A binder for this site on a glutathione S-transferase N-terminal domain-containing protein from Pseudomonadota faced a mixed chemical problem. The largely helical surface presented tryptophan rings and aliphatic side chains, which favor burial, beside charged groups and loop backbone, which give up water at a cost unless offered a polar partner.

Target sequence: MGTPCRILGKASSINVRKVLWTCEELDLSYQQEDWGSGFQSTHSPEFLALNPNAQVPVLIDDAGALWESNSICRYLANLHPGSGLLPIAPRARALVEQWMDWQGTQ

Starting binder, an 80-residue miniprotein with four helices: MRAKLRIFRRALRRERRRRRGGGSPRDERILEAAERALERNADSDYLGSILWVILLVLAEYFPDLAEEIMDEARELRRRR

This is the structural model for those sequences.
Amino acid sequence: MGTPCRILGKASSINVRKVLWTCEELDLSYQQEDWGSGFQSTHSPEFLALNPNAQVPVLIDDAGALWESNSICRYLANLHPGSGLLPIAPRARALVEQWMDWQGTQ
Amino acid sequence: MRAKLRIFRRALRRERRRRRGGGSPRDERILEAAERALERNADSDYLGSILWVILLVLAEYFPDLAEEIMDEARELRRRR
């Protein structure tokens, strides 16, 4: 029942979609705001203060701004360990994380 | 979870059939690796985690396929 997190980024961005789908898997409420091409500029001073790389998505919650879609997805899963989405056991967790790391190097 | 596994397997089979004889070697490696992961984890306690992360990988390389999978998964939830 926490306060909905804010997700900055246009829904047509694949990396934004990854975060939104993770919220769906976790049954989380969120507030999506349109940023990026065709909407608010990611090069504005306001956005650059949140992500110096000028890229969506950005997650904002009580702890502040977080960027990088796979990092956001892992963070959300870690906040909800009862979901089972990201394993706690080291070997099982590594098997999941290798896919995310492999994706980043392809 | 079994119904979701079937959604992923059907979608991957459709995509590989569509690309037969025409896909890039990288694309074939990704789709094959995804299918193998589903086979290896079909009875695993971590199947849900594997399905989730495979969806994230597919989003990057096969965005239309990932959308198809999510659409079917949402439909499955609505029926329950």

All structures and binding effects described here were computed by a predictive model, and should be read as plausible estimates rather than measurements. Each candidate was made from the best design up to that point, called the parent sequence, and compared with it. Substitutions were carried forward only when the prediction improved.

## Candidate 1: M70Q

M70Q, in helix 4 of the binder, was predicted to be harmless. Methionine had rested against the target's W21 and E24, whereas glutamine stayed against W21 and hydrogen-bonded to E24. A polar side chain of similar length apparently served as well at this boundary between aromatic and acidic surface.

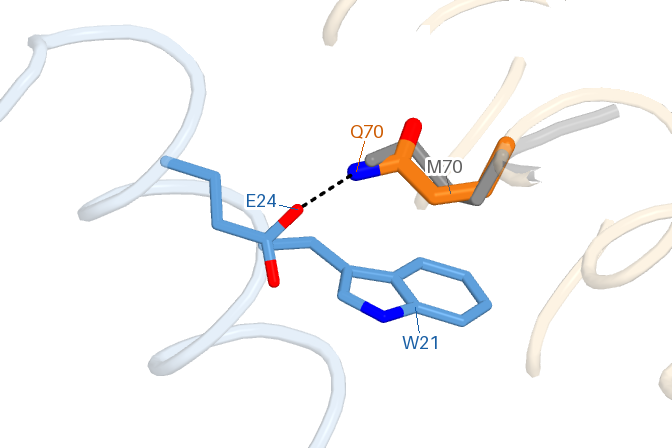
M70Q beside target W21 and E24, with the old side chain gray, the new one orange and target residues blue. Here and below, any dashes link polar atoms that lie close in one sampled model; some don't hold up in repeat predictions, and the text doesn't count them.

## Candidate 2: Y61H

Predicted affinity was essentially unchanged by Y61H in helix 3. Tyrosine had hydrogen-bonded to the backbone of target Q103 and leaned on Q106. The smaller histidine ring preserved only the Q106 contact, suggesting that the hydrogen bond contributed little.

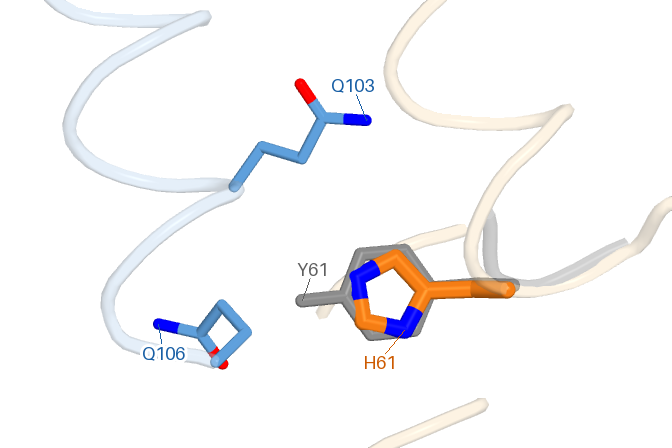
Y61H with target Q103 and Q106.

## Candidate 3: L56R

L56R, in helix 3, was predicted to diminish binding. Leucine had fitted against target K18 and C73, with a backbone hydrogen bond to Q103. Arginine found a hydrogen bond to target T22 and remained against K18, but lost C73 and Q103. The new bond probably could not repay the cost of confining a positive charge next to a lysine.

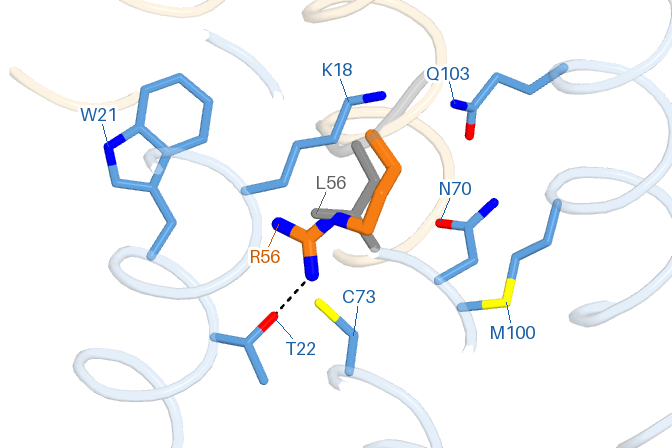
L56R among target K18, W21, T22, N70, C73, M100 and Q103.

## Candidate 4: I30A

The helix 2 substitution I30A left predicted affinity about level. Isoleucine had lain against target W102, which alanine scarcely reached. However, the binder's A33 now met that ring, and its I54 met target W99. These gains may have offset the shorter side chain and the contacts lost elsewhere with target C73 and Q106.

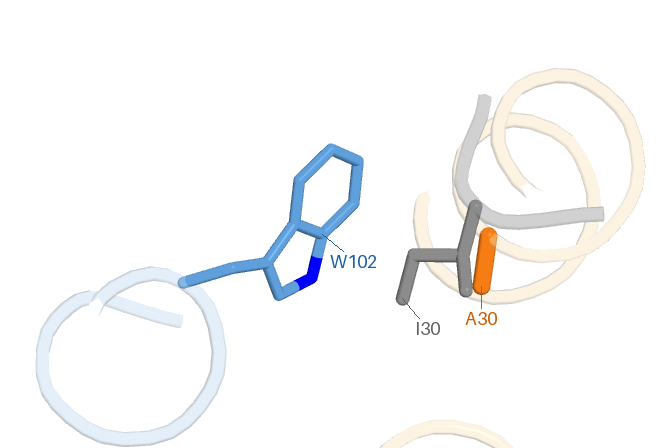
I30A next to target W102.

## Candidate 5: A33L

A33L, also in helix 2, was predicted to bind about as well as the parent sequence. Alanine had only grazed target W99, and leucine did no more. Extra hydrophobic bulk generally pays when it covers more of the partner, which this side chain did not appear to do.

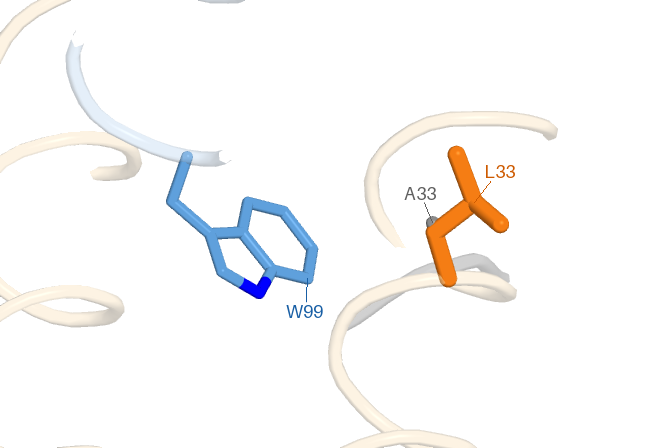
A33L near target W99.

## Candidate 6: A33G, Y46W, L56K

Together, A33G in helix 2, Y46W in the following loop and L56K in helix 3 were predicted to be very harmful. In the parent sequence, Y46 had covered target P87 and A92, and L56 had met target K18 and C73. The candidate could not be placed reliably, so its contacts were unknown. Lysine may have repeated the charge problem of arginine at position 56, although a helix loosened by glycine or a loop crowded by tryptophan was also possible.

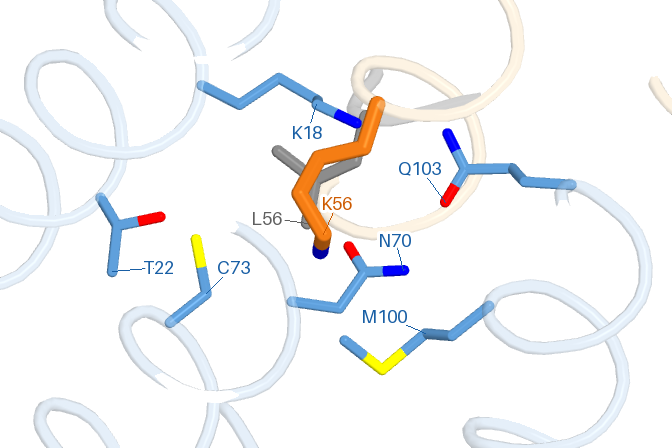
L56K with target K18, T22, N70, C73, M100 and Q103.

## Candidate 7: S49L, L56Y, E60D

Predicted affinity fell steeply with S49L, L56Y and E60D, all in helix 3. No dependable model of the complex emerged, leaving only chemical inference. Leucine lacked the hydroxyl that suited serine to the backbone of target G84 and L85, tyrosine may have been too large beside target C73, and aspartate had less reach toward target Q103. Their effects could not be separated.

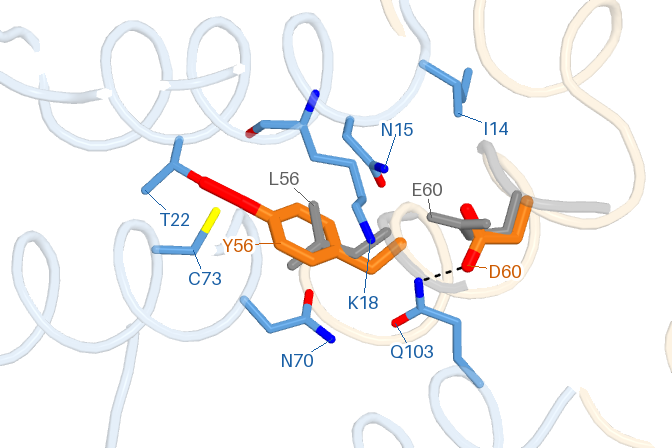
L56Y and E60D amid target I14, N15, K18, T22, N70, C73 and Q103.

## Candidate 8: V53R, E67L, M70F

The candidate combining V53R in helix 3 with E67L and M70F in helix 4 was predicted to bind worse. Valine had nestled among target V96, W99 and M100; arginine lost W99 and brought charge into this nonpolar patch. Leucine gave up the glutamate's salt bridge to target R17, while phenylalanine kept the methionine's partners. Binder S49 also lost its hydrogen bond to target G84. Arginine seemed a likely culprit, but was not tested alone.

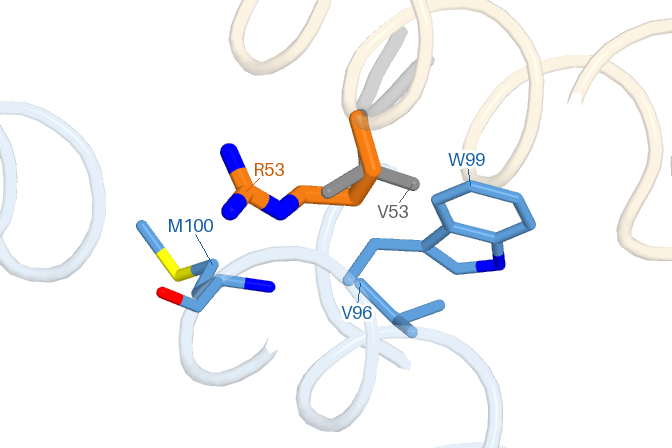
V53R with target V96, W99 and M100.

## Candidate 9: K4R, G48R, V57I

K4R in helix 1, with G48R and V57I in helix 3, was predicted to boost binding. Position 4 retained its salt bridge to target E25. Where glycine had hardly reached target L85, arginine lay along it, paired with the charge of E25 and hydrogen-bonded to the backbone of E25 and S83. Isoleucine extended the valine's contact with target W99 to W102 and Q103.

The broader coverage from positions 48 and 57 plausibly explained the gain, though neither could be credited alone. All three substitutions entered the parent sequence.

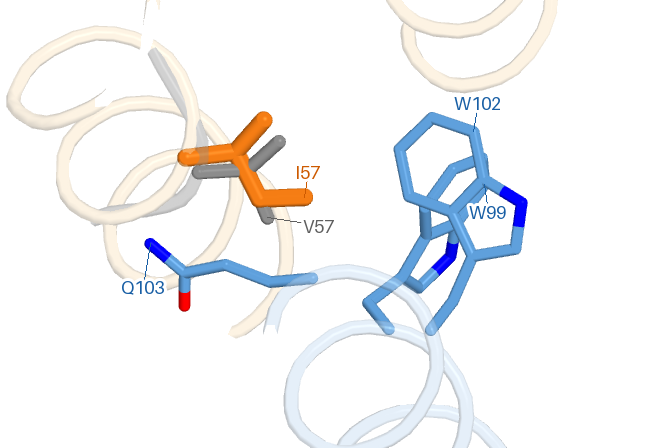
V57I beside target W99, W102 and Q103.

## Candidate 10: R4H, R48A, L56M

Predicted affinity was far lower with R4H in helix 1 and R48A and L56M in helix 3. Histidine made no lasting contact and alanine merely brushed target L85, so the salt bridges to target E25 and the backbone bonds from position 48 disappeared. Methionine kept target K18 and C73 and reached M100, but the backbone bond to Q103 was lost. Stripping E25 of its partners may have mattered, though methionine could have shared the blame.

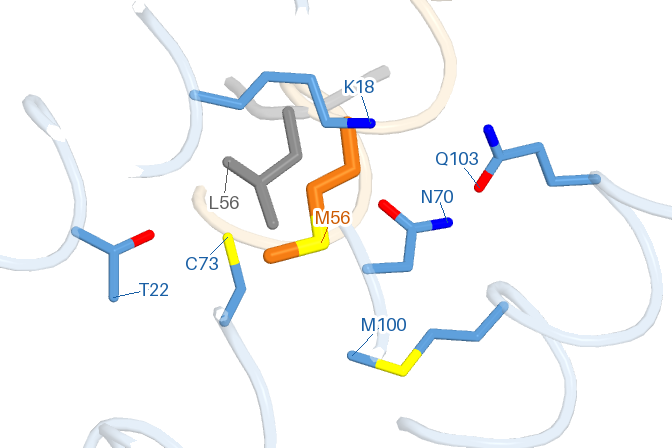
L56M among target K18, T22, N70, C73, M100 and Q103.

## Candidate 11: R77K

R77K, in helix 4, was predicted to be harmless. Arginine had formed a salt bridge with target E24, and lysine formed one with target D27 instead. With neighboring acids available, a flexible positive side chain seemed able to use either to similar effect.

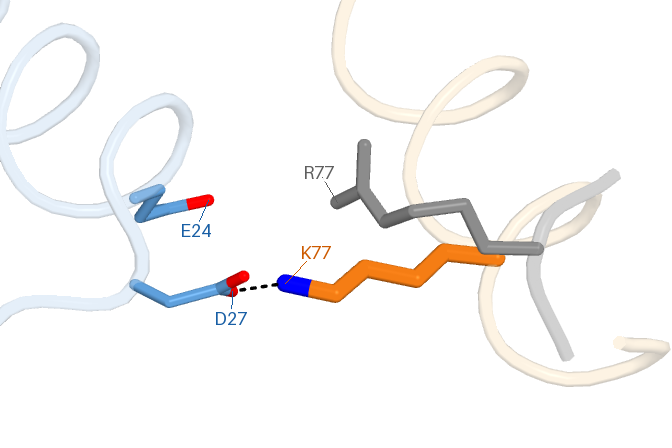
R77K with target E24 and D27.

## Candidate 12: Y46K, P63M, R74P

The loop substitution Y46K, joined by P63M and R74P in helix 4, was predicted to be harmful. Lysine kept the tyrosine's contact with target A92 but exchanged P87 for L95. Methionine gained target I14 and R17, while proline abolished the salt bridge from position 74 to target E24. Lacking a backbone amide hydrogen, proline may also have disturbed the helix, although the loss could not be assigned to one substitution.

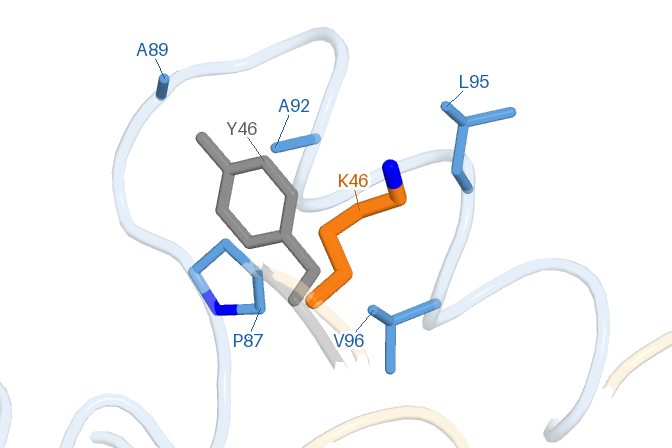
Y46K near target P87, A89, A92, L95 and V96.

## Candidate 13: R48K, M70Q, R80Q

R48K in helix 3, M70Q in helix 4 and R80Q at the chain's end made little difference to predicted affinity. Lysine lost target E25 but still touched L85 and hydrogen-bonded to the S83 backbone. Binder Q70 again met target W21 and bonded to E24, while position 80 remained unengaged. Either the salt bridge from position 48 was dispensable or the new bond compensated.

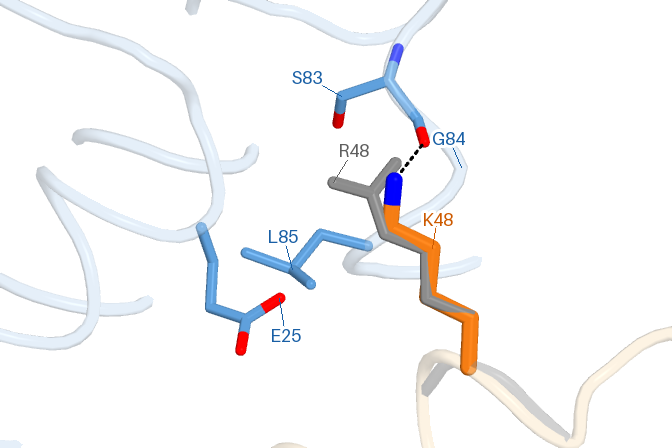
R48K beside target E25, S83, G84 and L85.

## Candidate 14: R4K, A33S, E67I

R4K, A33S and E67I, in helices 1, 2 and 4 respectively, were together predicted to be harmless. Lysine maintained the salt bridge to target E25, and serine touched target W102 as well as W99. Isoleucine could not pair with the charge of target R17, yet lay against both R17 and W21. Nonpolar contact may thus have replaced the salt bridge, which leucine in candidate 8 had scarcely managed.

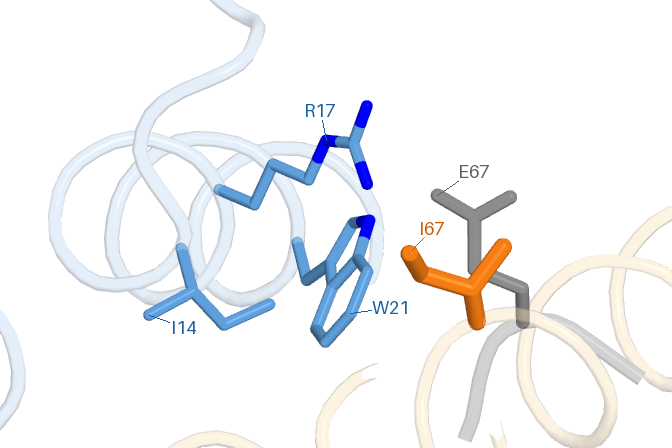
E67I with target I14, R17 and W21.

## Candidate 15: R4Y, I30T, E60L

With R4Y in helix 1, I30T in helix 2 and E60L in helix 3, the design was predicted to bind much worse. Tyrosine replaced the salt bridge to target E25 with a hydrogen bond, and threonine stayed against target W102. Leucine touched target I14 and Q103 but forfeited the glutamate's hydrogen bond to Q103. Binder V53 and L56 also slipped from target V96 and C73, respectively. Accumulated polar and packing losses were a possible cause, but none clearly explained so large a drop.

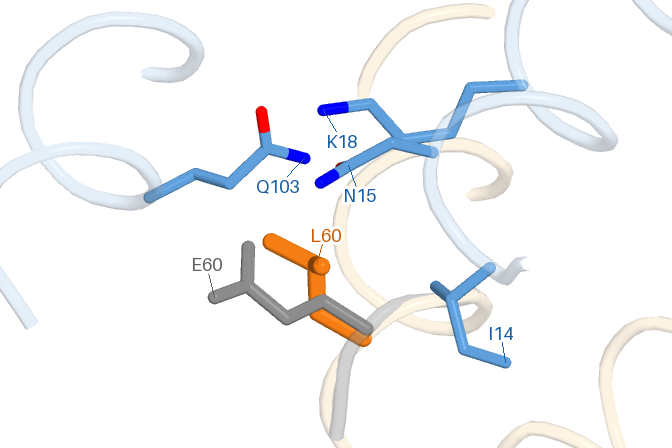
E60L among target I14, N15, K18 and Q103.

## Candidate 16: A59I

Predicted affinity rose with A59I in helix 3. In the parent sequence, alanine had rested on target W21; isoleucine instead reached I14, R17 and K18. Arginine and lysine carry their charges on long hydrocarbon stems, and these probably combined with I14 to make a nonpolar seat for the branched side chain. Elsewhere, binder I54, E60 and R74 gained contact with target W99, I14 and W21, respectively. A59I was carried into the parent sequence.

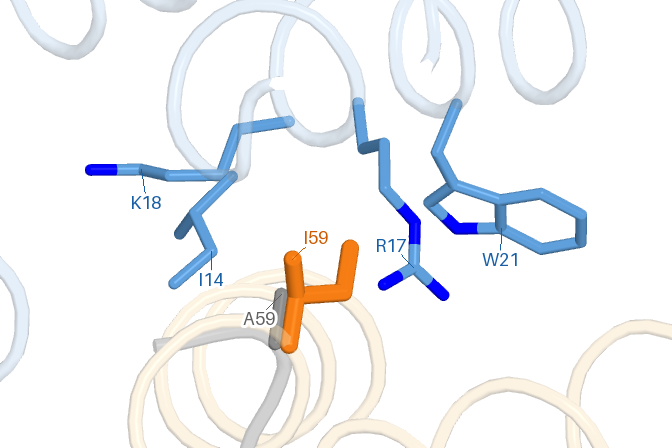
A59I with target I14, R17, K18 and W21.

## Candidate 17: R48Q

Predicted affinity held steady with R48Q in helix 3. Glutamine surrendered the arginine's interactions with target E25, while preserving the bond to the S83 backbone and the contact with L85. As with lysine in candidate 13, reaching this target loop with a hydrogen-bond donor appeared sufficient, at least while binder R4 was present to pair with E25.

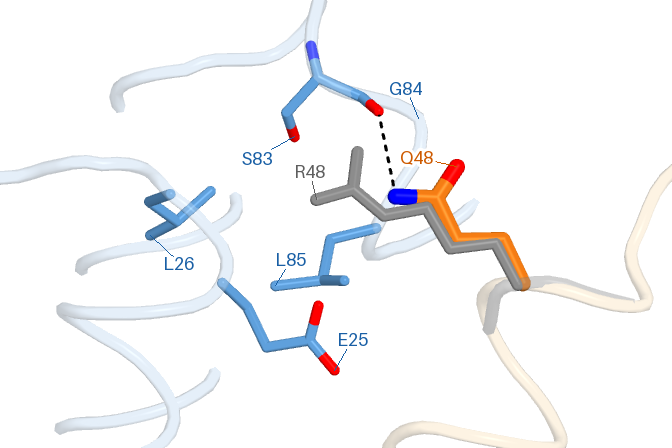
R48Q beside target E25, L26, S83, G84 and L85.

## Candidate 18: A34L, R40A, S49G

A34L and R40A in helix 2, combined with S49G in helix 3, were predicted to be harmless. Leucine made a new contact with target W99, and position 40 stayed out of the interface. Glycine lost the serine's hydrogen bonds to the backbone of target G84 and L85, but binder I50 and W52 settled against target V96. Added nonpolar contact may have balanced the lost bonds.

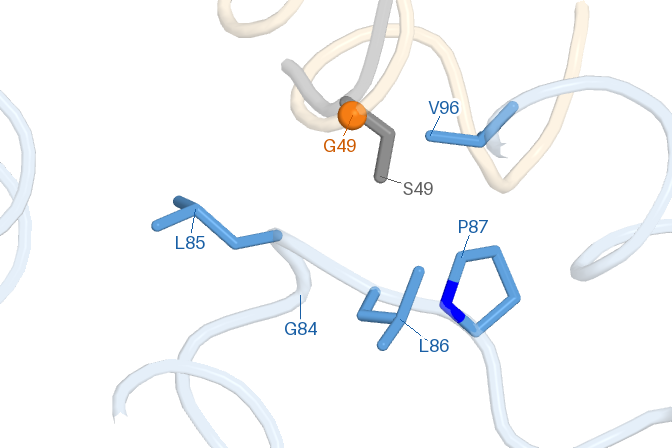
S49G near target G84, L85, L86, P87 and V96.

## The resulting design and its interface

The best design was candidate 16, which carried K4R, G48R, V57I and A59I. Its interface was modelled with confidence, and its predicted affinity was far higher than that of the starting binder.

Final sequence: MRARLRIFRRALRRERRRRRGGGSPRDERILEAAERALERNADSDYLRSILWVILLILIEYFPDLAEEIMDEARELRRRR

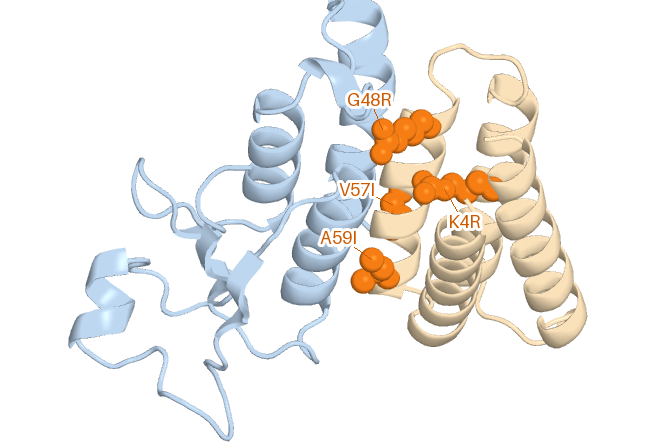
The whole final complex, with the target pale blue, the binder pale orange and side chains that differ from the start as orange spheres.

The predictions favored a hydrophobic face on binder helix 3 as the center of the interface. W52, never varied, lay among target C73, L85, L86 and M100 and hydrogen-bonded to T22. Aliphatic residues suited the positions around it: valine at 53, leucine at 56, and isoleucine at 57 against the target's W99 and W102. Isoleucine at 59, against target I14, R17 and K18, was the only improvement isolated to one substitution.

Around this center, the favored designs kept a positive residue at binder position 4 for target E25, a long hydrogen-bond donor at 48 for the target's S83 backbone, and glutamate at 60 near target Q103, although much of this evidence came from combined substitutions. Binder positions 30, 33, 61, 67, 70 and 77 tolerated some variation.

The predictions argued most directly against arginine at binder position 56, and every other replacement of that leucine belonged to a much poorer candidate. More tentatively, they disfavored charge at 53, proline within helix 4 at 74, and leaving target E25 without a positive partner.